The site on this CGGC domain-containing protein from Eubacteriales posed a problem of mixed charge: its helices and adjoining loops presented acidic and basic side chains among polar groups and a few hydrophobic ones. The binder was a nanobody, numbered here sequentially along its chain, as is the target. All structures were computed, and every statement about binding rests on a prediction for the interface, not on a measurement.

Target sequence: MKRIAMLTCLNATAICSSGGCFKAFNNRDKTFEIYKGEDVELCAFFHCNGCGCDYENDEAFHEKLDRIISMNLDSVHKGVCTFPKGNECEVIKKISERLEKSGVKIIKGTHQ

Starting nanobody: QVQLQESGGGLVQPGGSLRLSCAASGDTSSILVSGWYRQSPGKQRELVATIRNNGNTYHVYSVKGRFTISRENAKNAWYLQMNSLKPEDTGVYYCHALLRYRGESWGQGTQVTVSS

Predicted structure:
């Protein structure tokens, strides 16, 4: 059983329903094609705490990230919204680096 | 704070085996993920393997099938069994812990040398 999560941009949720990400997962489409023929569980759908957050000192966010790390995920897919104007959000990059230190694979993209 | 101390490094011939040990002390309940990194001469430190509290493991592709991480909860210790060693496995091996709230801790490193 593969255990995965999606990481997307909190600010994008003001407009985005996340429907494209879930549709791609449910259909094993795009970056989720690697799970065709496998048992896979979507364990979490989570975000940063928003632009302008103080990542280093945001205790509530770090409680959330500790919980994500404790889920024993195999992979985290980052939505394209984490790359505003083609550049990775700095907070998302820091989140990704910490997840990689736990042995989680970081995959760029969901439905794109 | 968590303190980590490695042991078990040394010189070994190609094809040989070594077992590294890491002993943790201090606030060990804060450990989320236990692991091993290595640094080859002239290269950056790289992740080798991790183990979580529930026993789930990850091994980097280059060591998969040859190295096995394990943990002994009662002793706050984890291990790296290294079999079928190759000259490219030579380097300094560091035990590592990810701790709650952005924390991490490193050991001082133990040398592993694989040569004929």
């Amino acid at each position: 059983m593969k255990r995965i999560a999606m990481l997307t941009c909190l600010n994008a949720t003001a407009i985005c329903s996340s429907g494209g990400c879930f549709k791609a997962f449910n259909n094993r489409d795009k970056t989720f094609e690697i799970y065709k023929g496998e048992d896979v569980e979507l364990c979490a759908f989570f975000h940063c705490n928003g632009c302008g957050c103080d990542y280093e000192n945001d205790e509530a966010f770090h409680e959330k990230l500790d919980r994500i790390i404790s889920m024993n995920l195999d992979s985290v897919h980052k939505g394209v919204c984490t790359f505003p104007k083609g550049n990775e959000c700095e907070v998302i990059k820091k989140i990704s680096e910490r997840l990689e230190k736990s042995g989680v694979k970081i995959i760029k993209g969901t439905h794109q | 704070q968590v303190q980590l101390q490695e042991s078990g490094g040394g010189l070994v011939q190609p094809g040989g085996s070594l077992r590294l040990s890491c002993a943790a002390s201090g606030d060990t309940s804060s450990i989320l993920v236990s692991g091993w990194y290595r640094q080859s001469p002239g290269k950056q430190r790289e992740l080798v393997a991790t183990i979580r509290n529930n026993g789930n493991t990850y091994h980097v592709y280059s060591v998969k099938g040859r190295f096995t991480i394990s943990r002994e909860n009662a002793k706050n210790a984890w291990y790296l069994q290294m079999n079928s060693l190759k000259p490219e496995d030579t380097g300094v091996y560091y035990c590592h812990a990810l701790l709650r709230y952005r924390g991490e801790s490193w050991g001082q490193g133990t040398q592993v040398t694989v040569s004929s």

Each mutant was built on and compared with the reference, the best design up to that point. All changes were in the nanobody, and target residues are labelled as such.

Modelling Leu98Trp with Gly103Tyr suggested much poorer binding. In CDR3, Leu98 had rested against target Arg98, Lys101 and Ser102, while the Gly103 backbone hydrogen-bonded to target Arg98. The mutant could not be placed reliably, so crowding by the two aromatic rings was only a possible explanation.

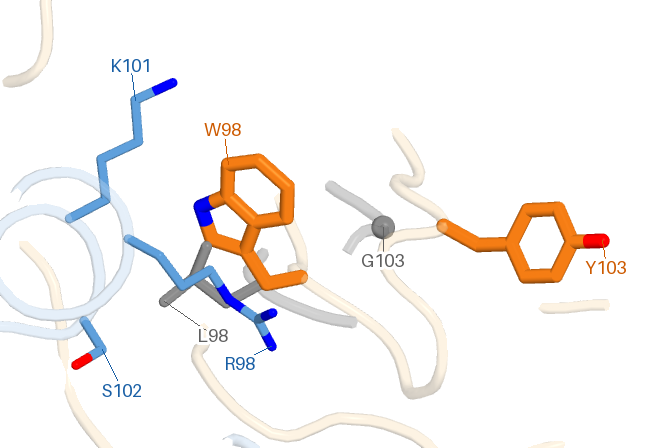
Leu98Trp and Gly103Tyr near target Arg98, Lys101 and Ser102, with old side chains gray, new ones orange and target residues blue. Throughout, dashed lines are the polar contacts of just the one model drawn; a bond that most other predictions lack is treated as absent in the text.

With Glu104Gln, the predicted association deteriorated sharply. Glu104 in CDR3 had formed a salt bridge with target Lys101. No dependable complex emerged, but because glutamine keeps the size of glutamate and drops its charge, the charge probably mattered.

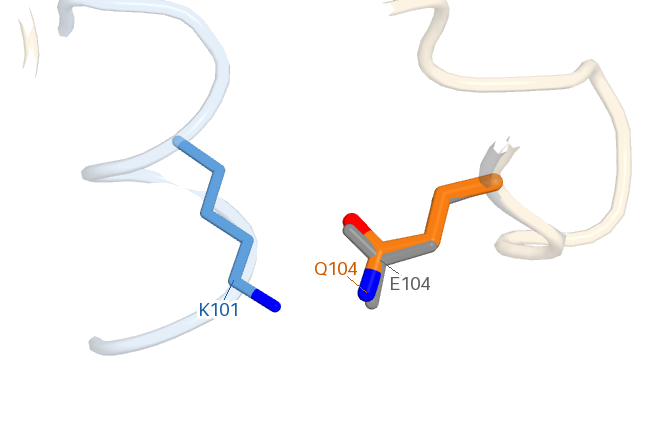
Glu104Gln beside target Lys101, with the mutant laid onto the reference pose.

After Arg52Met, Tyr58Phe and Tyr101Glu, affinity was expected to fall steeply. Arg52 in CDR2 had hydrogen-bonded to target Ile69, Asn72 and Ser102, Tyr58 had touched target Gly103, and Tyr101 in CDR3 had lain against target His62 and Glu63. The mutant's placement was uncertain. Methionine cannot reproduce arginine's hydrogen bonds, and glutamate may have been repelled by the acidic helix.

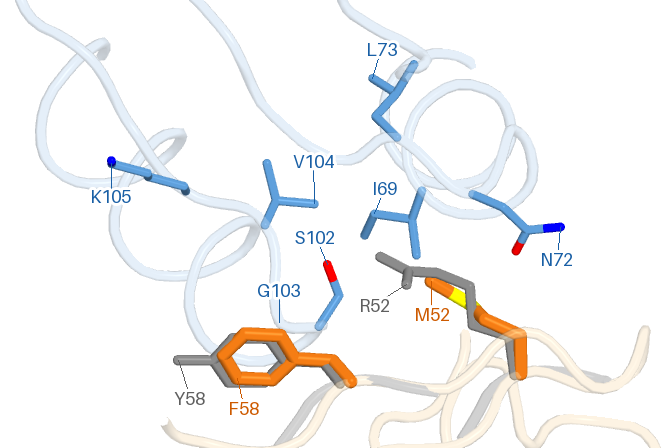
Arg52Met and Tyr58Phe near target Ile69, Asn72, Ser102 and Gly103.

Calculations on Asn56Ile with Leu99Met pointed to far weaker binding. Asn56 in CDR2 had contacted target Asn72, and the Leu99 backbone in CDR3 had bonded to target Arg98. Isoleucine may have suited its polar neighbor poorly, but no credible pose was available to check this.

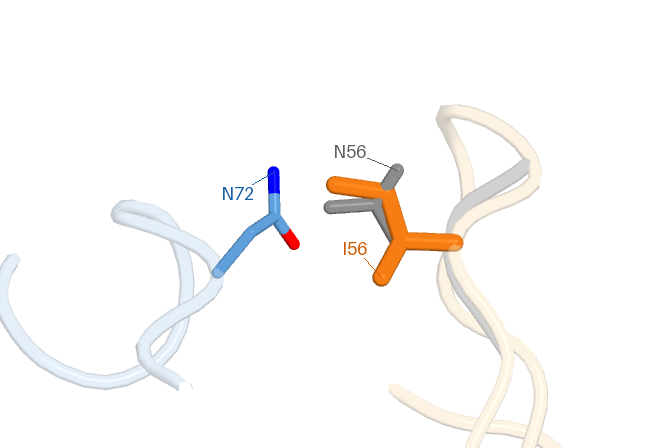
Asn56Ile beside target Asn72.

With Tyr58Lys and Leu99Gly, the modelled association improved. Lys58 kept the contact with target Gly103 and added hydrogen bonds to target Asn72 and the target Leu73 backbone, while Gly99 retained the backbone bond to target Arg98. A flexible donor plausibly suited this loop, although Thr50 and Arg52 each lost a bond to target Ser102, and Arg100 lost its salt bridge to target Asp66. Both changes entered the reference.

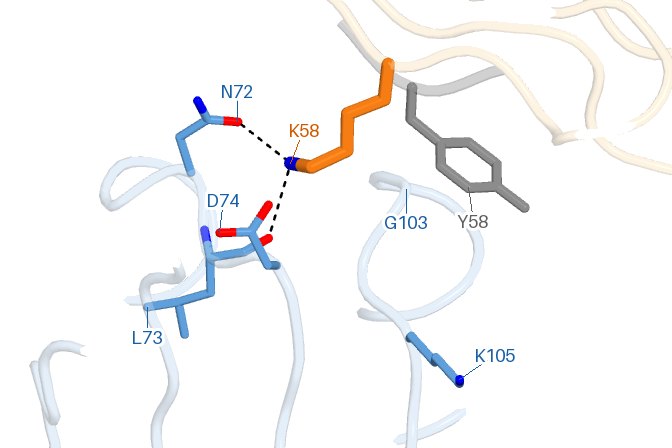
Tyr58Lys near target Asn72, Leu73, Asp74 and Gly103.

Asn54Gly was predicted to increase affinity. Neither residue at this CDR2 position made steady contact with the target, but Arg52 regained its side-chain bond to target Ser102. Glycine may have let the loop settle more favorably, and the change was carried forward.

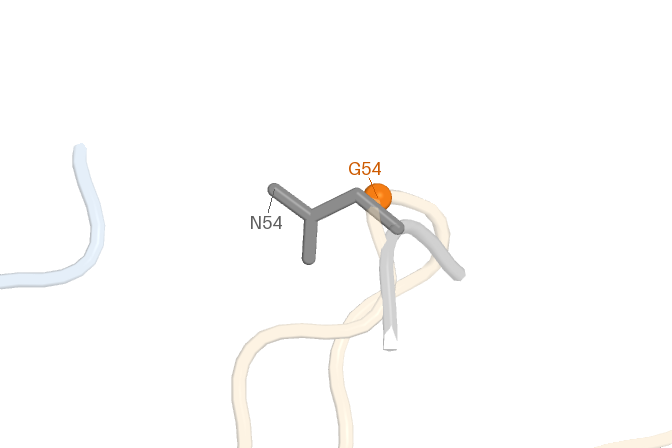
Asn54Gly, with no target residue close enough to draw.

Modelling Gly99Tyr suggested poorer binding. The backbone bond to target Arg98 persisted, and the ring found no partner. Gly103 lost its bond to target Arg98, whereas Tyr101 gained backbone bonds to that residue and to target His62. CDR3 apparently readjusted, though these mixed contacts did not clearly explain the decline.

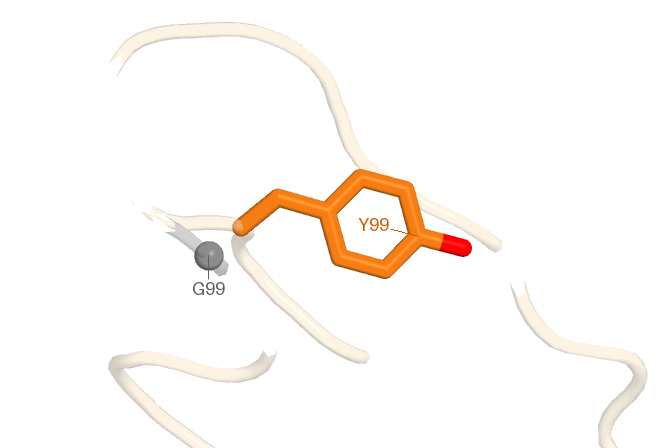
Gly99Tyr, with no target residue within drawing range.

With Arg52Asn, Lys58His and Leu98Asp, the computed association worsened greatly. The nanobody shifted on the target. Asn52 lacked arginine's bond to the target Ile69 backbone, and His58 lay against target Glu100 and Lys101, abandoning lysine's bonds to target Asn72, Leu73 and Asp74. Asp98 formed a salt bridge with target Arg98, which apparently could not offset these losses and that of leucine's packing.

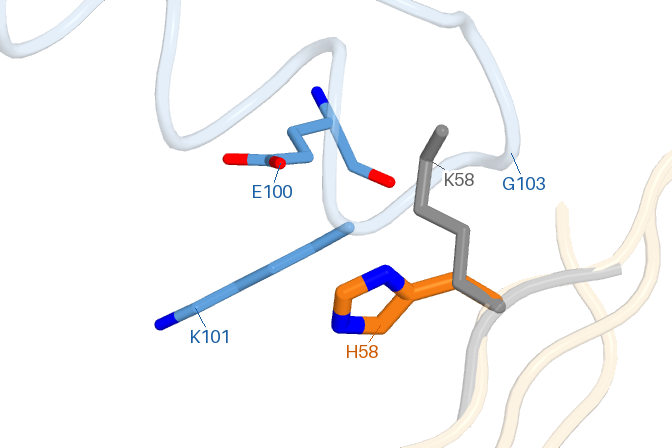
Lys58His near target Glu100, Lys101 and Gly103, with the reference laid onto the new pose.

Following Asn56Phe and Arg102Trp, affinity was expected to drop heavily. Phe56 still touched target Asn72, but both Asn56's and Lys58's hydrogen bonds to it were gone. In CDR3, Trp102 exchanged a salt bridge with target Glu56 for broad packing that included target Tyr55, Phe61 and Leu65. The added hydrophobic contact seemingly did not compensate for the lost polar bonds.

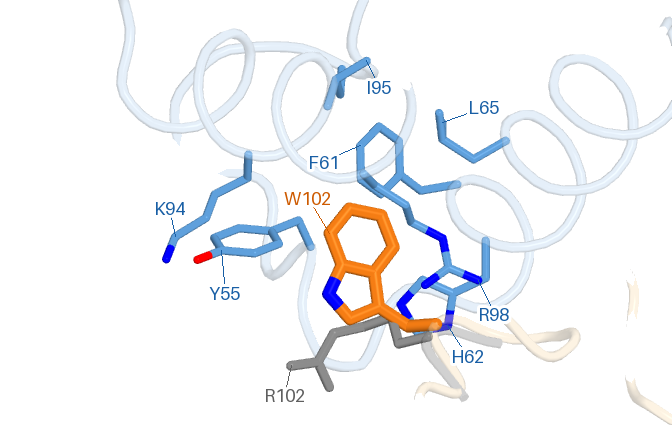
Arg102Trp among target Tyr55, Phe61, His62, Leu65 and Arg98.

Predictions for Arg100Tyr, Arg102Asn and Gly103Ser indicated weaker binding. Tyr100 packed against target Asp66, which arginine had only grazed, and Asn102 touched target His62 and Arg98 but gave up target Glu56. Ser103 lost glycine's bond to target Arg98, and Lys58 lost its bond to target Asn72. No single change could be blamed.

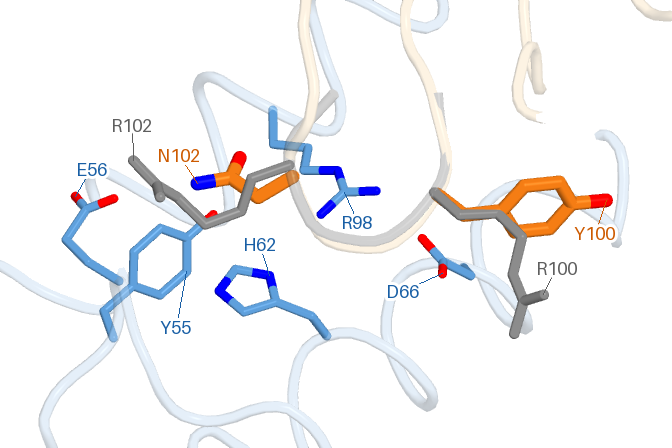
Arg102Asn and Arg100Tyr near target Glu56, His62, Asp66 and Arg98.

With Leu32Gln, Arg52Ser and Tyr101Leu, the predicted association declined severely. Leu32 in CDR1 had packed against target Asp66 and Ile69, and Tyr101 against target Glu59 and His62. The mutant had no trustworthy pose. Serine was presumably too short to replace Arg52's hydrogen bonds, and glutamine may have matched target Ile69 poorly.

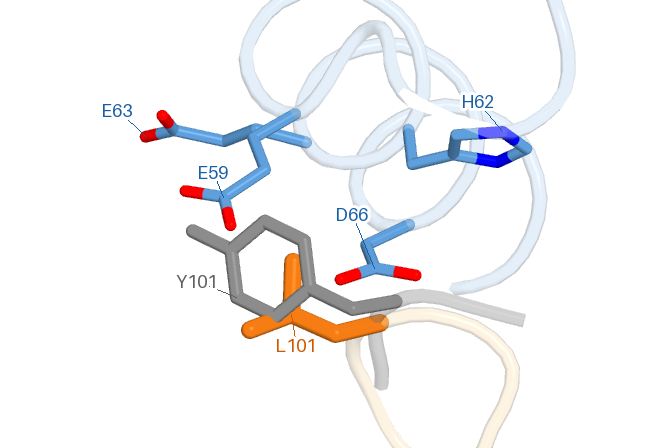
Tyr101Leu near target Glu59, His62, Glu63 and Asp66.

Gly103Ser alone was predicted to decrease affinity. Glycine's backbone bond to target Arg98 gave way to a marginal contact, although Arg100 moved closer to target Asp66. The loop may have favored a conformation more accessible to glycine.

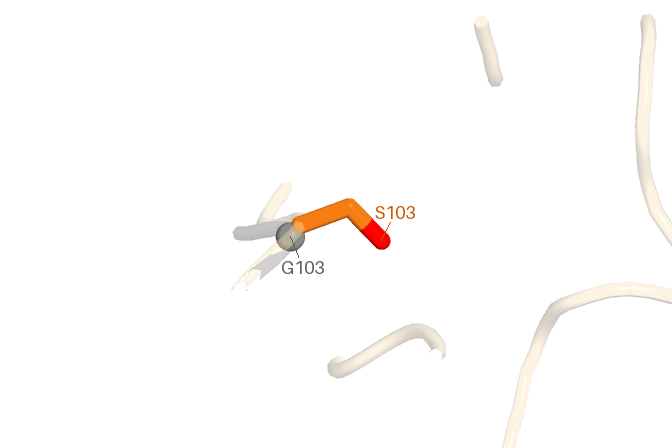
Gly103Ser, with no target residue near enough to show.

Modelling Asn53Asp, Gly99Leu and Arg102Asn suggested better binding. Position 53 in CDR2 had no steady target contact before or after, and the restored Leu99 kept the backbone bond to target Arg98, which Leu98 now also touched. Asn102 retained contact with target His62 but lost the salt bridge to target Glu56. The contacts did not readily explain the gain, and all three changes passed into the reference together.

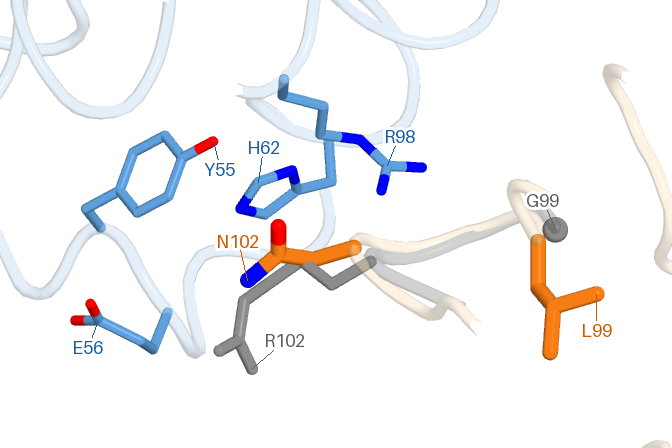
Arg102Asn and Gly99Leu near target Tyr55, Glu56, His62 and Arg98.

With Arg100Leu and Tyr101Thr, the modelled association weakened. Leu100 packed against target Asp66, where arginine had made little contact. Thr101 preserved the backbone bond to that residue but lost the ring's packing against target Glu63. That loss, or the removal of positive charge near an acidic helix, may have been responsible.

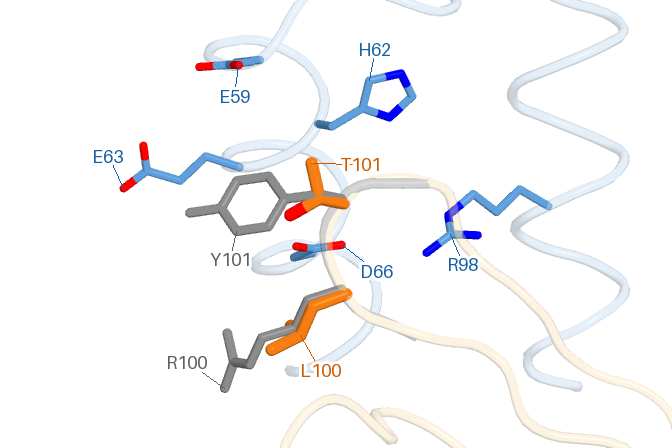
Tyr101Thr and Arg100Leu near target Glu59, His62, Glu63 and Asp66.

After Lys58Tyr, Asn102Arg and Gly103Ser, affinity was expected to decrease markedly. Arg102 recovered the salt bridge to target Glu56, and Ser103 this time kept the backbone bond to target Arg98. Tyr58, however, lacked lysine's bonds to target Asn72 and Leu73, and both Arg52 and Asn56 lost theirs to target Asn72. Disruption of this network probably contributed.

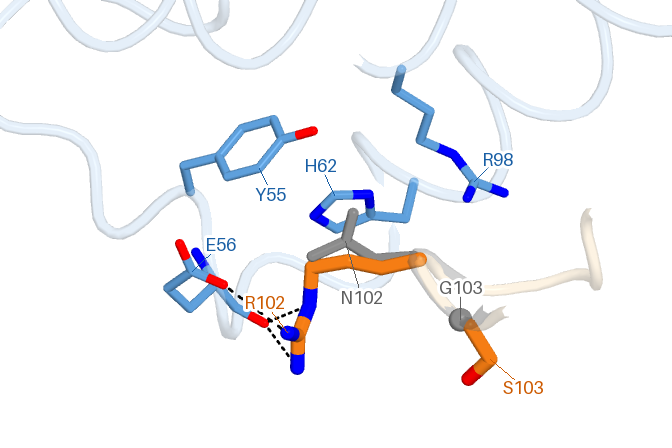
Asn102Arg and Gly103Ser near target Tyr55, Glu56, His62 and Arg98.

Calculations on Thr50Asn with Tyr101His suggested much poorer binding. Position 50 in CDR2 only brushed target Lys101, Ser102 and Gly103 in either form. His101 kept the backbone bond to target Asp66 but no longer packed against target Glu63. Asn56 and Lys58 lost their bonds to target Asn72, and Arg52 its bond to target Ile69, so the effect seemed to spread across CDR2.

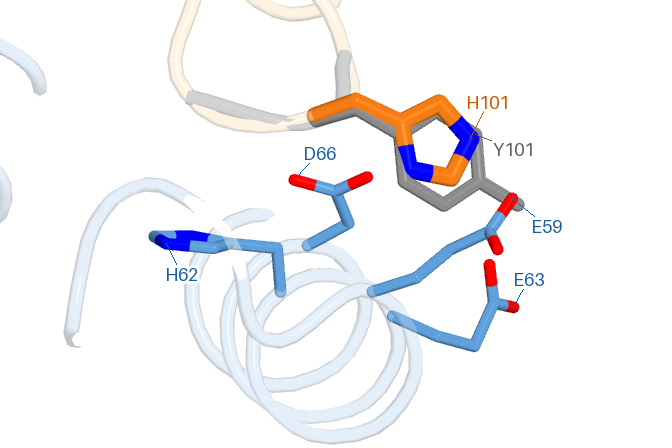
Tyr101His near target Glu59, His62, Glu63 and Asp66.

The best design overall carried Asn53Asp, Asn54Gly, Tyr58Lys and Arg102Asn. It was predicted to bind far better than the starting nanobody, with moderate confidence in the modelled interface.

Final nanobody: QVQLQESGGGLVQPGGSLRLSCAASGDTSSILVSGWYRQSPGKQRELVATIRDGGNTKHVYSVKGRFTISRENAKNAWYLQMNSLKPEDTGVYYCHALLRYNGESWGQGTQVTVSS

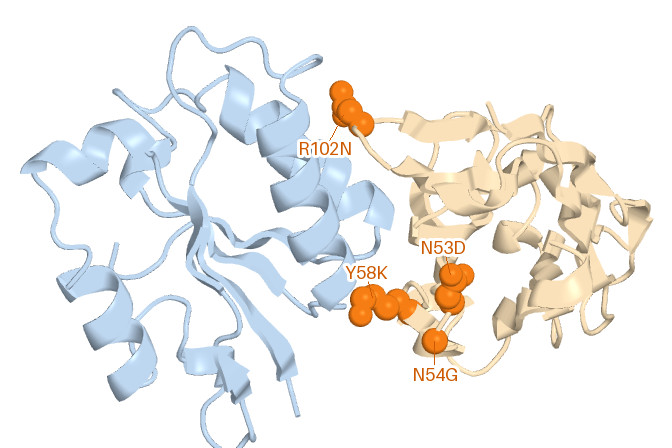
The final complex, with the target pale blue, the nanobody pale orange and side chains differing from the start as orange spheres.

The predictions favored hydrogen-bond donors around target Asn72 and the nearby backbone, supplied by Arg52, Asn56 and Lys58, with glycine at 54. They also favored a negative charge at 104 opposite target Lys101. Leu32 against target Ile69, Leu98 against target Arg98, Lys101 and Ser102, and Tyr101 against target Glu63 provided packing, though these positions were only ever changed alongside others. CDR3 backbone bonds to target Asp66 and Arg98 completed the interface, with leucine or glycine accepted at 99 and glycine preferred at 103. A salt bridge from position 102 to target Glu56 appeared dispensable. The predictions argued against neutralizing Glu104, placing tyrosine at 99 or serine at 103, and trading the polar CDR2 network for hydrophobic contact.